# Editing a minibinder against a bacterial nucleoside phosphorylase

The target is a bacterial pyrimidine/purine nucleoside phosphorylase. Its site for this 94-residue helical minibinder spans several strands and neighbouring loops.

Target sequence: MSSFPIQFTGVTVTAKANVYFDGNVVSHIVAFPDGTRKTLGLIRPGSYHFGTSAAERMEIVAGSCRVTLDREIVTNEYAAGSHFDVPAHSGFTIEVKEGITEYICSYLS

Starting binder: GSEGEELFEAVKEIFTDFLEEIQEKFSPEDLEEIEKELIKAFKAILTAAYQVKESDDEEAKERVLNLLYGILVDVKRKLARRLKRKKRRKKKKK

This is the structural model for those sequences.
């Protein structure tokens, strides 16, 4: 019937949240045994710009969003099960119209 | 502080780079009213950046940058619509 949820095991979660834009974007760092990390986040309705140092992959776990990359003119939509990549030293603007959008952010080397 | 000065210069750089990019990619005819709106909005954002440049309020600085990028996204969407209309007109003339 339903697929298995995305899960991480054997990880360390930092209890203190990252809080952005007056609480409308909240995330937690998840550290893996190999030393890599990801963030798991929630985005409330609104429009938010994030800059990138390293390249990033944003996987949408729940909800939907509209994303405009800093170096692109077009806006694309992403729903649960989809992703977008952001170049290093760039950024993106993410918009959530309604509900809560949930994501996994990974850092690409 | 020096962080406030960095915000003000960052806003100027982001706007300048964006303006140069669209002027390179689009004709003056395509940019006409959009460029005027962008310059007006930029002046307001630059004023806001100046007002917070000495502040230690990182949330205020975050909001200034967010407003700037929101305006850039609005402009990008207007330009994208202009390109779609031009492509439809060229297809009809051929």
């Amino acid at each position: 019937m339903s697929s298995f949820p995305i899960q991480f095991t054997g990880v360390t979660v930092t209890a203190k949240a990252n809080v952005y834009f007056d609480g409308n974007v909240v995330s937690h760092i998840v550290a893996f045994p190999d030393g890599t990390r990801k963030t798991l986040g929630l985005i409330r309705p609104g429009s938010y710009h994030f800059g990138t140092s390293a390249a990033e992959r944003m996987e949408i776990v729940a909800g939907s969003c509209r994303v405009t990359l800093d170096r692109e003119i077009v806006t694309n939509e992403y729903a649960a099960g989809s992703h977008f990549d952001v170049p290093a030293h760039s950024g993106f603007t993410i918009e959530v119209k309604e509900g809560i959008t949930e994501y996994i952010c990974s850092y690409l080397s | 502080g020096s962080e406030g000065e960095e915000l003000f210069e960052a806003v100027k750089e982001i706007f300048t780079d964006f303006l140069e990019e669209i002027q390179e990619k689009f004709s003056p005819e395509d940019l006409e009213e959009i460029e005027k709106e962008l310059i007006k909005a930029f002046k307001a954002i630059l004023t806001a950046a100046y007002q917070v440049k000495e502040s230690d309020d990182e949330e205020a600085k975050e909001r200034v940058l967010n407003l700037l990028y929101g305006i850039l996204v609005d402009v990008k969407r207007k330009l994208a619509r202009r390109l779609k209309r031009k492509k439809r007109r060229k297809k009809k003339k051929k």

Binder helix 3 initially supplies most contacts, reaching from target Phe21 across His49 and Thr68 to the loop around Ile73. Structures and outcomes are computed, not measured: each verdict reflects how a structure prediction model scores the variant's interface. Every variant is made from, and compared with, the incumbent, the best design so far.

## Phenylalanine 26 to alanine, glutamate 62 to alanine, asparagine 66 to leucine

Problem: What happens when these interface residues become aliphatic?

Solution: The variant ranks far worse and cannot be placed confidently. In the incumbent, loop residue Phe26 rests against target Ile73, while Glu62 and Asn66 hydrogen-bond to the target backbone, at Phe21 and at Ser47 and His49 respectively. Aliphatic side chains cannot supply those bonds.

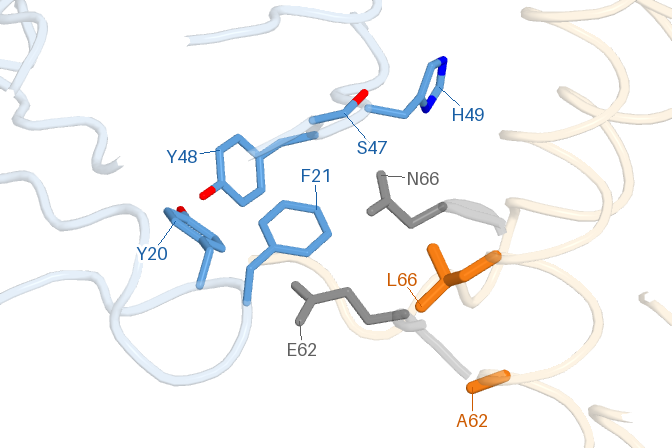
Asparagine 66 to leucine and glutamate 62 to alanine are overlaid on the incumbent's pose, old side chains gray and new orange, with target residues including Phe21 and His49 blue. Only one of the repeated predictions is pictured each time, with dashes for its possible hydrogen bonds; the description keeps to bonds found in a majority of the models.

## Glutamate 62 to proline, arginine 77 to valine, alanine 80 to glutamate

Problem: How does helix 3 take these edits?

Solution: They are predicted to be strongly deleterious, leaving no reliable pose. Valine cannot keep Arg77's salt bridge to target Glu95 or its hydrogen bond to target Thr75, and proline may distort the helix.

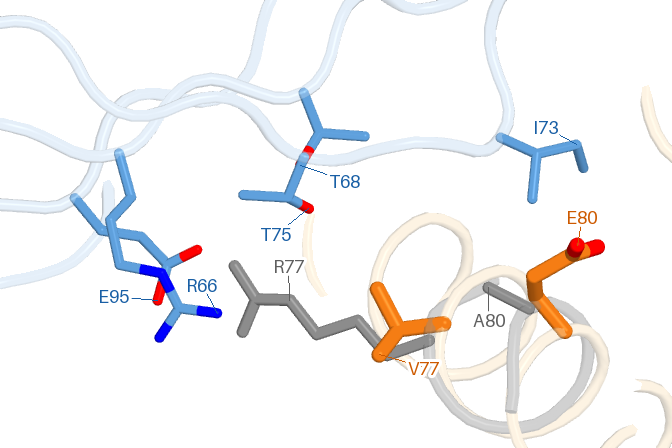
Arginine 77 to valine and alanine 80 to glutamate are overlaid on the incumbent's pose near target Ile73, Thr75 and Glu95.

## Glutamate 62 to lysine, valine 73 to proline, lysine 76 to tyrosine

Problem: What follows from combining a charge reversal, a proline and an aromatic ring?

Solution: The result is far inferior by the score, its placement uncertain. Binder Val73 lies against target Thr68 and Thr93 in the incumbent, and Lys76 hydrogen-bonds to the backbone of target Leu69, Asp70 and Glu72. Lost bonds, a bent helix or the reversed charge could each contribute.

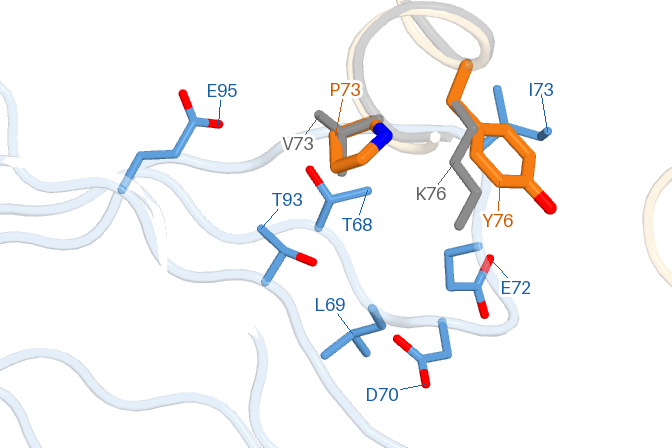
Lysine 76 to tyrosine and valine 73 to proline are overlaid on the incumbent's pose near target Thr68, Asp70 and Glu72.

## Glutamate 59 to arginine, valine 73 to leucine, arginine 77 to lysine

Problem: How do two conservative edits and a charge reversal fare on helix 3?

Solution: This variant ranks better and becomes the incumbent. Arg59 only grazes target Asp22, but replacing glutamate plausibly relieves repulsion, and binder Arg63 gains a salt bridge to that aspartate. Leu73 keeps target Thr68 and trades Thr93 for Glu95. Lys77 retains the Glu95 bridge without the Thr75 bond. No edit's share is isolated.

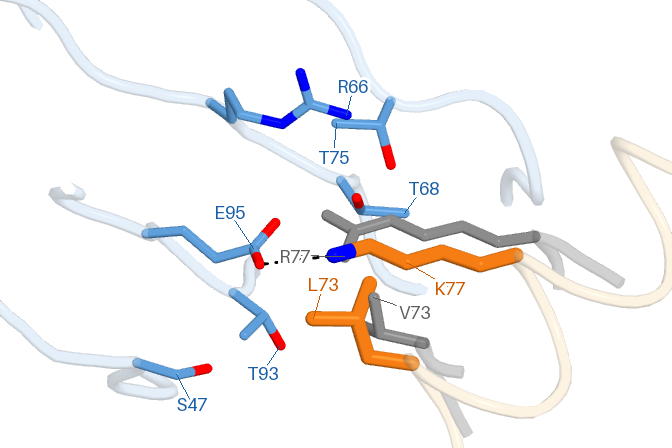
Valine 73 to leucine and arginine 77 to lysine appear beside target Thr68, Thr93 and Glu95.

## Glutamate 21 to arginine, tyrosine 69 to valine

Problem: What if helix 1 gains positive charge while helix 3 loses a ring?

Solution: The pair ranks far worse, without a dependable pose. Valine probably cannot replace Tyr69's packing against target His49. Binder position 21, previously skimming target Arg71, may also now repel it.

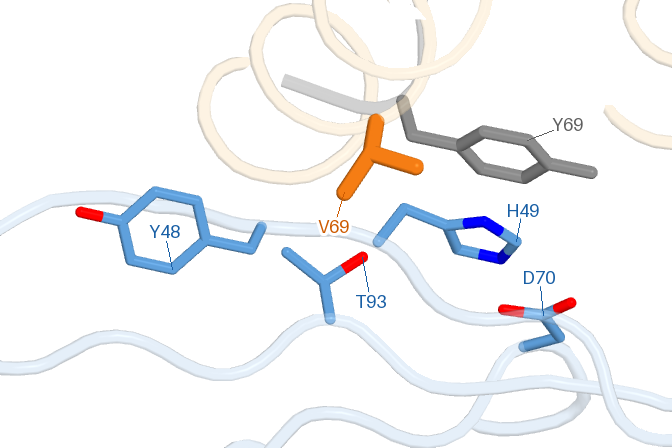
Tyrosine 69 to valine is overlaid on the incumbent's pose near target His49.

## Asparagine 66 to aspartate, lysine 76 to glutamate, leucine 83 to tyrosine

Problem: Do two acids and a tyrosine suit helix 3?

Solution: By the score the variant is far inferior, and no trustworthy pose emerges. Binder Asn66 and Lys76 can donate hydrogen bonds to the target backbone, whereas carboxylates cannot, a likely explanation. Leu83 is peripheral, just brushing target Ile73.

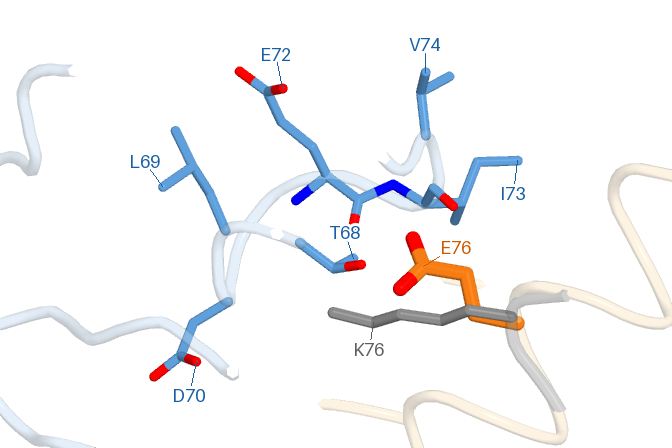
Lysine 76 to glutamate is overlaid on the incumbent's pose near target Leu69, Asp70 and Glu72.

## Glutamate 21 to phenylalanine, lysine 94 to glutamine

Problem: What comes of a ring on helix 1 and a neutral terminal side chain?

Solution: The edits are predicted to be beneficial, and both carry forward. Where glutamate hardly reaches target Arg71, binder Phe21 lies against Arg71, Glu72 and Ile73. Binder Glu62 also gains contact with target Tyr20. Position 94 has no lasting target contact either way, so the ring's packing is the likelier cause.

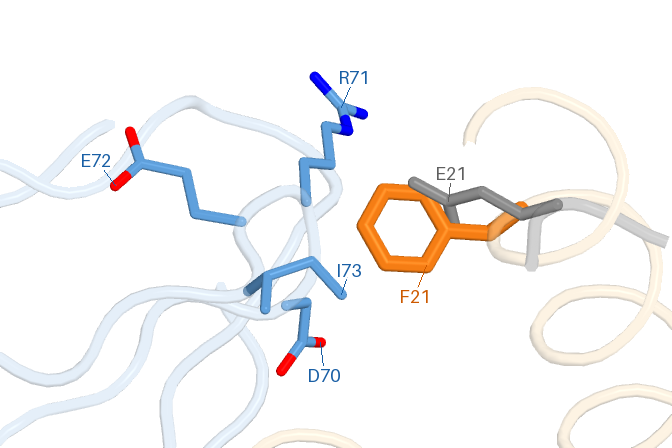
Glutamate 21 to phenylalanine appears beside target Arg71, Glu72 and Ile73.

## Leucine 19 to valine, glutamine 23 to arginine

Problem: Do these nearby helix 1 positions matter?

Solution: The variant ranks about level, so the incumbent stays. Neither position engages the target steadily, before or after.

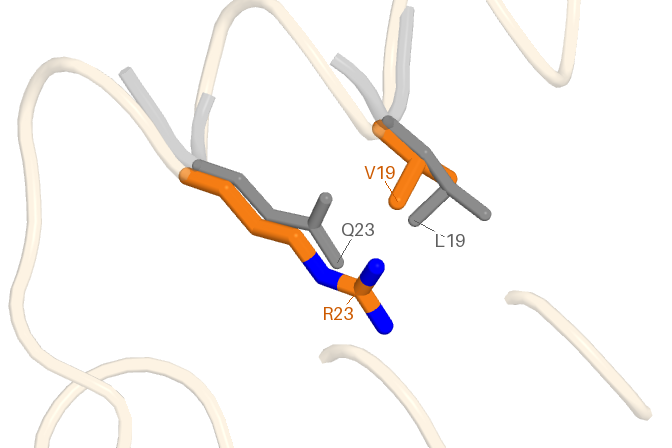
Leucine 19 to valine and glutamine 23 to arginine appear with no target residue nearby.

## Threonine 16 to alanine, glutamate 58 to lysine, alanine 60 to isoleucine

Problem: What effect do these edits to helices 1 and 3 have?

Solution: They are predicted to be neutral and are dropped. Old and new side chains alike lack persistent target contacts.

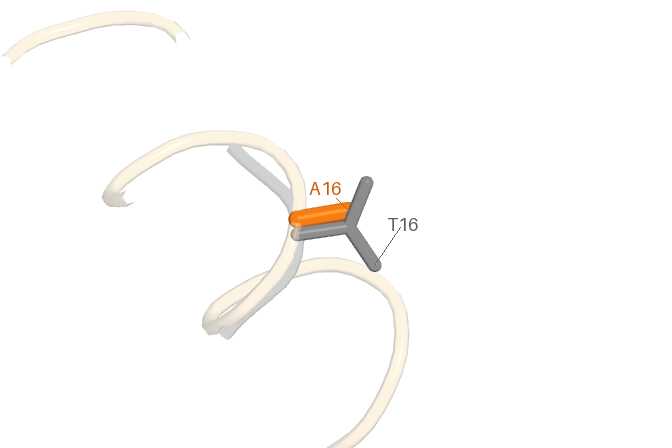
Threonine 16 to alanine appears with no target residue in range.

## Phenylalanine 21 to isoleucine, lysine 25 to serine, leucine 73 to phenylalanine

Problem: How does trimming helix 1 while enlarging position 73 turn out?

Solution: It ranks far worse. Phe73 adds target Arg66, Thr75 and Thr93 to leucine's partners, but Ile21 loses target Glu72, Ser25 no longer grazes target Arg71, and binder Glu62 loses target Tyr20. The bulky ring may shift the helix, though the contacts do not clearly explain so large a drop.

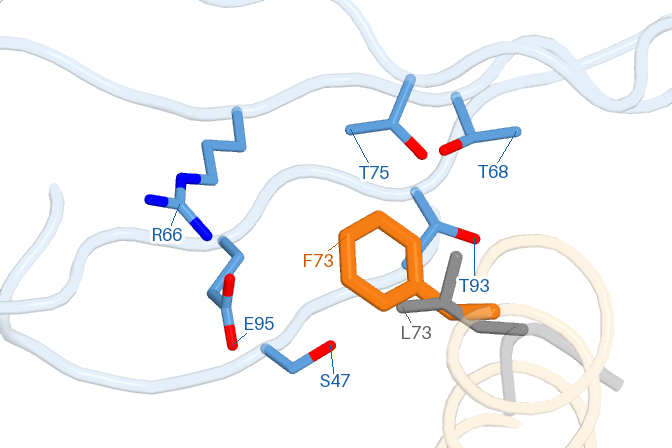
Leucine 73 to phenylalanine appears among target Arg66, Thr68, Thr75, Thr93 and Glu95.

## Phenylalanine 15 to tyrosine, glutamate 32 to alanine, isoleucine 45 to valine

Problem: Does the interface respond to these edits in helices 1 and 2?

Solution: The score is essentially unchanged, and the incumbent stands. None of these positions holds a steady target contact in either design.

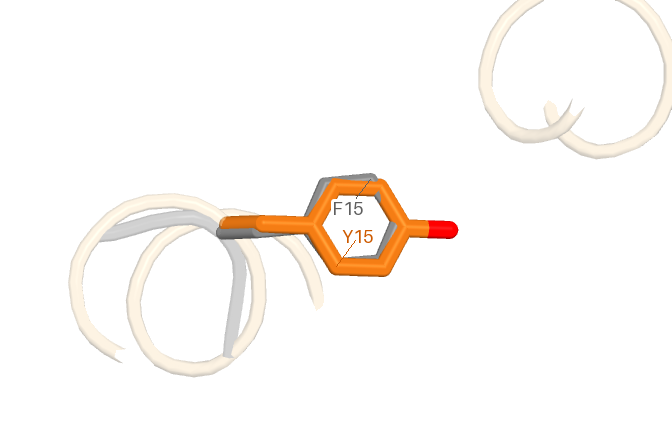
Phenylalanine 15 to tyrosine appears without neighbouring target residues.

## Glutamine 51 to lysine, glycine 70 to leucine

Problem: What do added charge on helix 2 and bulk on helix 3 bring?

Solution: The prediction is neutral, and neither edit is kept. Lys51 stays off the interface. Leu70, unlike glycine, meets target Ser47, so an extra contact need not improve the ranking.

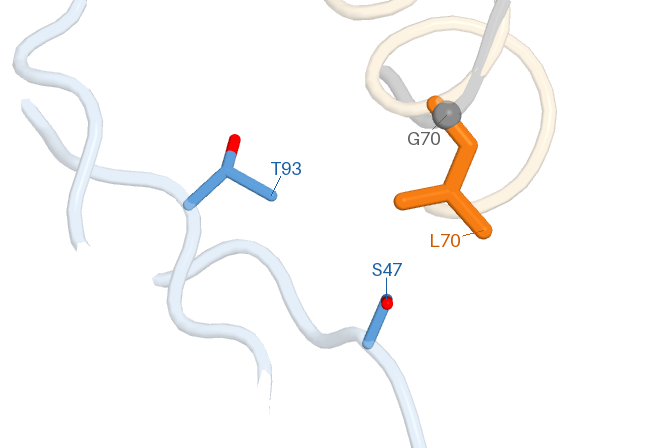
Glycine 70 to leucine appears beside target Ser47 and Thr93.

## Asparagine 66 to tyrosine, alanine 80 to arginine, leucine 83 to phenylalanine

Problem: How do larger side chains along helix 3 fare?

Solution: They are predicted to be strongly deleterious, with no convincing placement. Tyrosine probably cannot reproduce Asn66's bonds to the backbone of target Ser47 and His49. Arg80 might also crowd target Ile73, which alanine only skims.

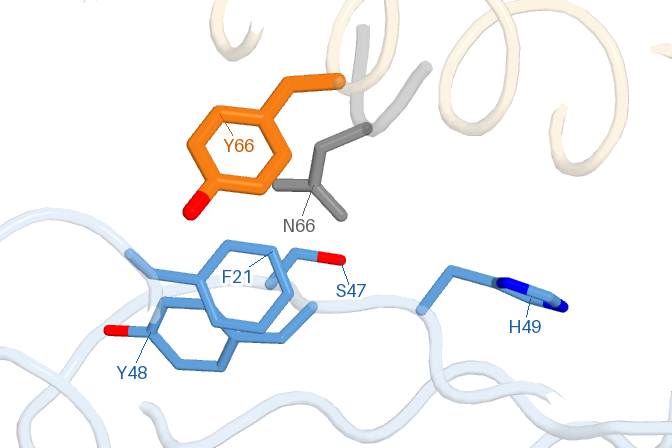
Asparagine 66 to tyrosine appears near target Phe21, Ser47 and His49.

## Tyrosine 50 to lysine, arginine 89 to alanine, lysine 91 to alanine

Problem: What if helix 2 gains positive charge and helix 3 sheds some?

Solution: The variant roughly ties the incumbent, which remains. The edited positions make no sustained target contact before or after, although binder Lys76 gains packing against target Glu72.

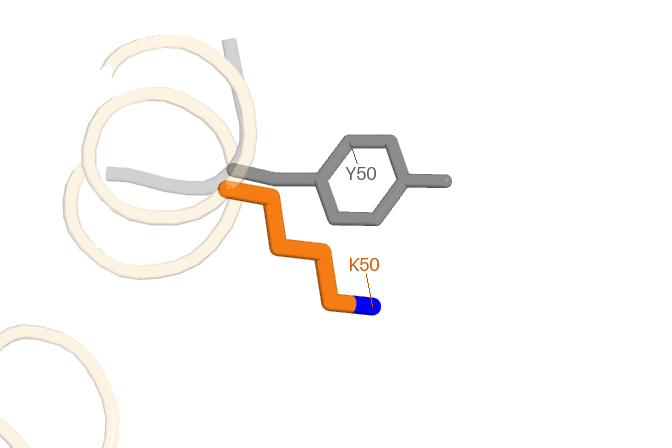
Tyrosine 50 to lysine appears with no target residue close by.

## Alanine 41 to glycine, lysine 76 to isoleucine

Problem: What results from a glycine in helix 2 and a hydrophobic position 76?

Solution: This pair is far inferior by the score, its pose unresolved. Isoleucine lacks the amine that bonds to the backbone of target Leu69, Asp70 and Glu72. That loss is the likely cause, though glycine, away from the interface, could loosen the binder's fold.

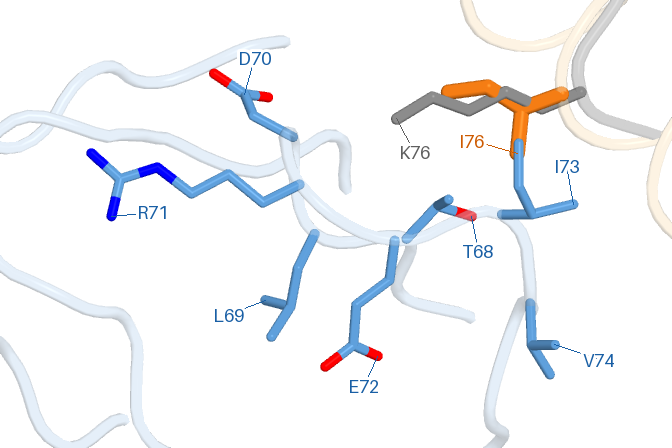
Lysine 76 to isoleucine is overlaid on the incumbent's pose near target Leu69, Asp70 and Glu72.

## Phenylalanine 8 to valine, glutamate 54 to serine

Problem: Do smaller side chains in helix 1 and a loop change anything?

Solution: The edits are predicted to be neutral and are not retained. Neither position contacts the target consistently in either design.

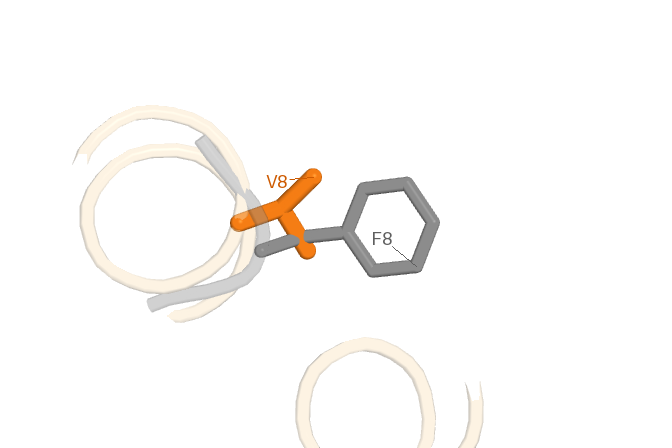
Phenylalanine 8 to valine appears with no target residue near enough to draw.

## What this target wants from a binder

The best design ranks above the start. It carries glutamate 21 to phenylalanine, glutamate 59 to arginine, valine 73 to leucine, arginine 77 to lysine and lysine 94 to glutamine.

Final binder: GSEGEELFEAVKEIFTDFLEFIQEKFSPEDLEEIEKELIKAFKAILTAAYQVKESDDERAKERVLNLLYGILLDVKKKLARRLKRKKRRKKKKQ

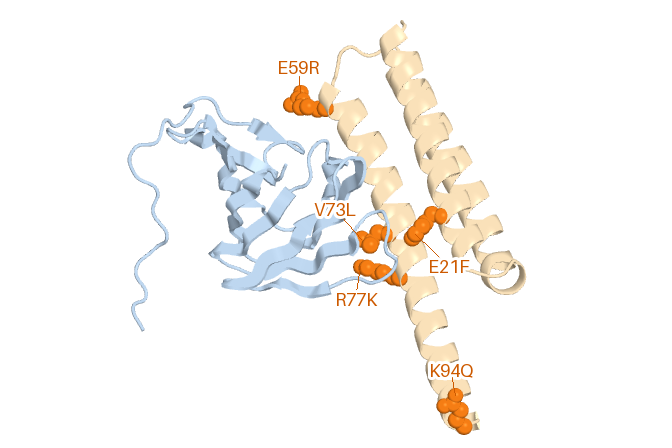
The final complex shows the target pale blue, the binder pale orange and side chains differing from the start as orange spheres.

The predictions favor hydrogen-bond donors facing the target backbone: binder Asn66 at Ser47 and His49, and binder Lys76 at Leu69, Asp70 and Glu72. Binder Glu62 adds a backbone bond to target Phe21. They also favor positive binder residues, Arg63 and Lys77, opposite target Asp22 and Glu95. For packing, they favor aromatic binder Phe21 and Phe26 around target Ile73, Tyr69 against target His49, and a medium-sized aliphatic Leu73 against target Thr68.

Because the edits come in groups, these individual roles are inferences. The predictions argue against prolines in helix 3, replacing binder Asn66 or Lys76, shrinking the interface aromatics, placing a ring at position 73, or leaving an acid at position 59 near target Asp22.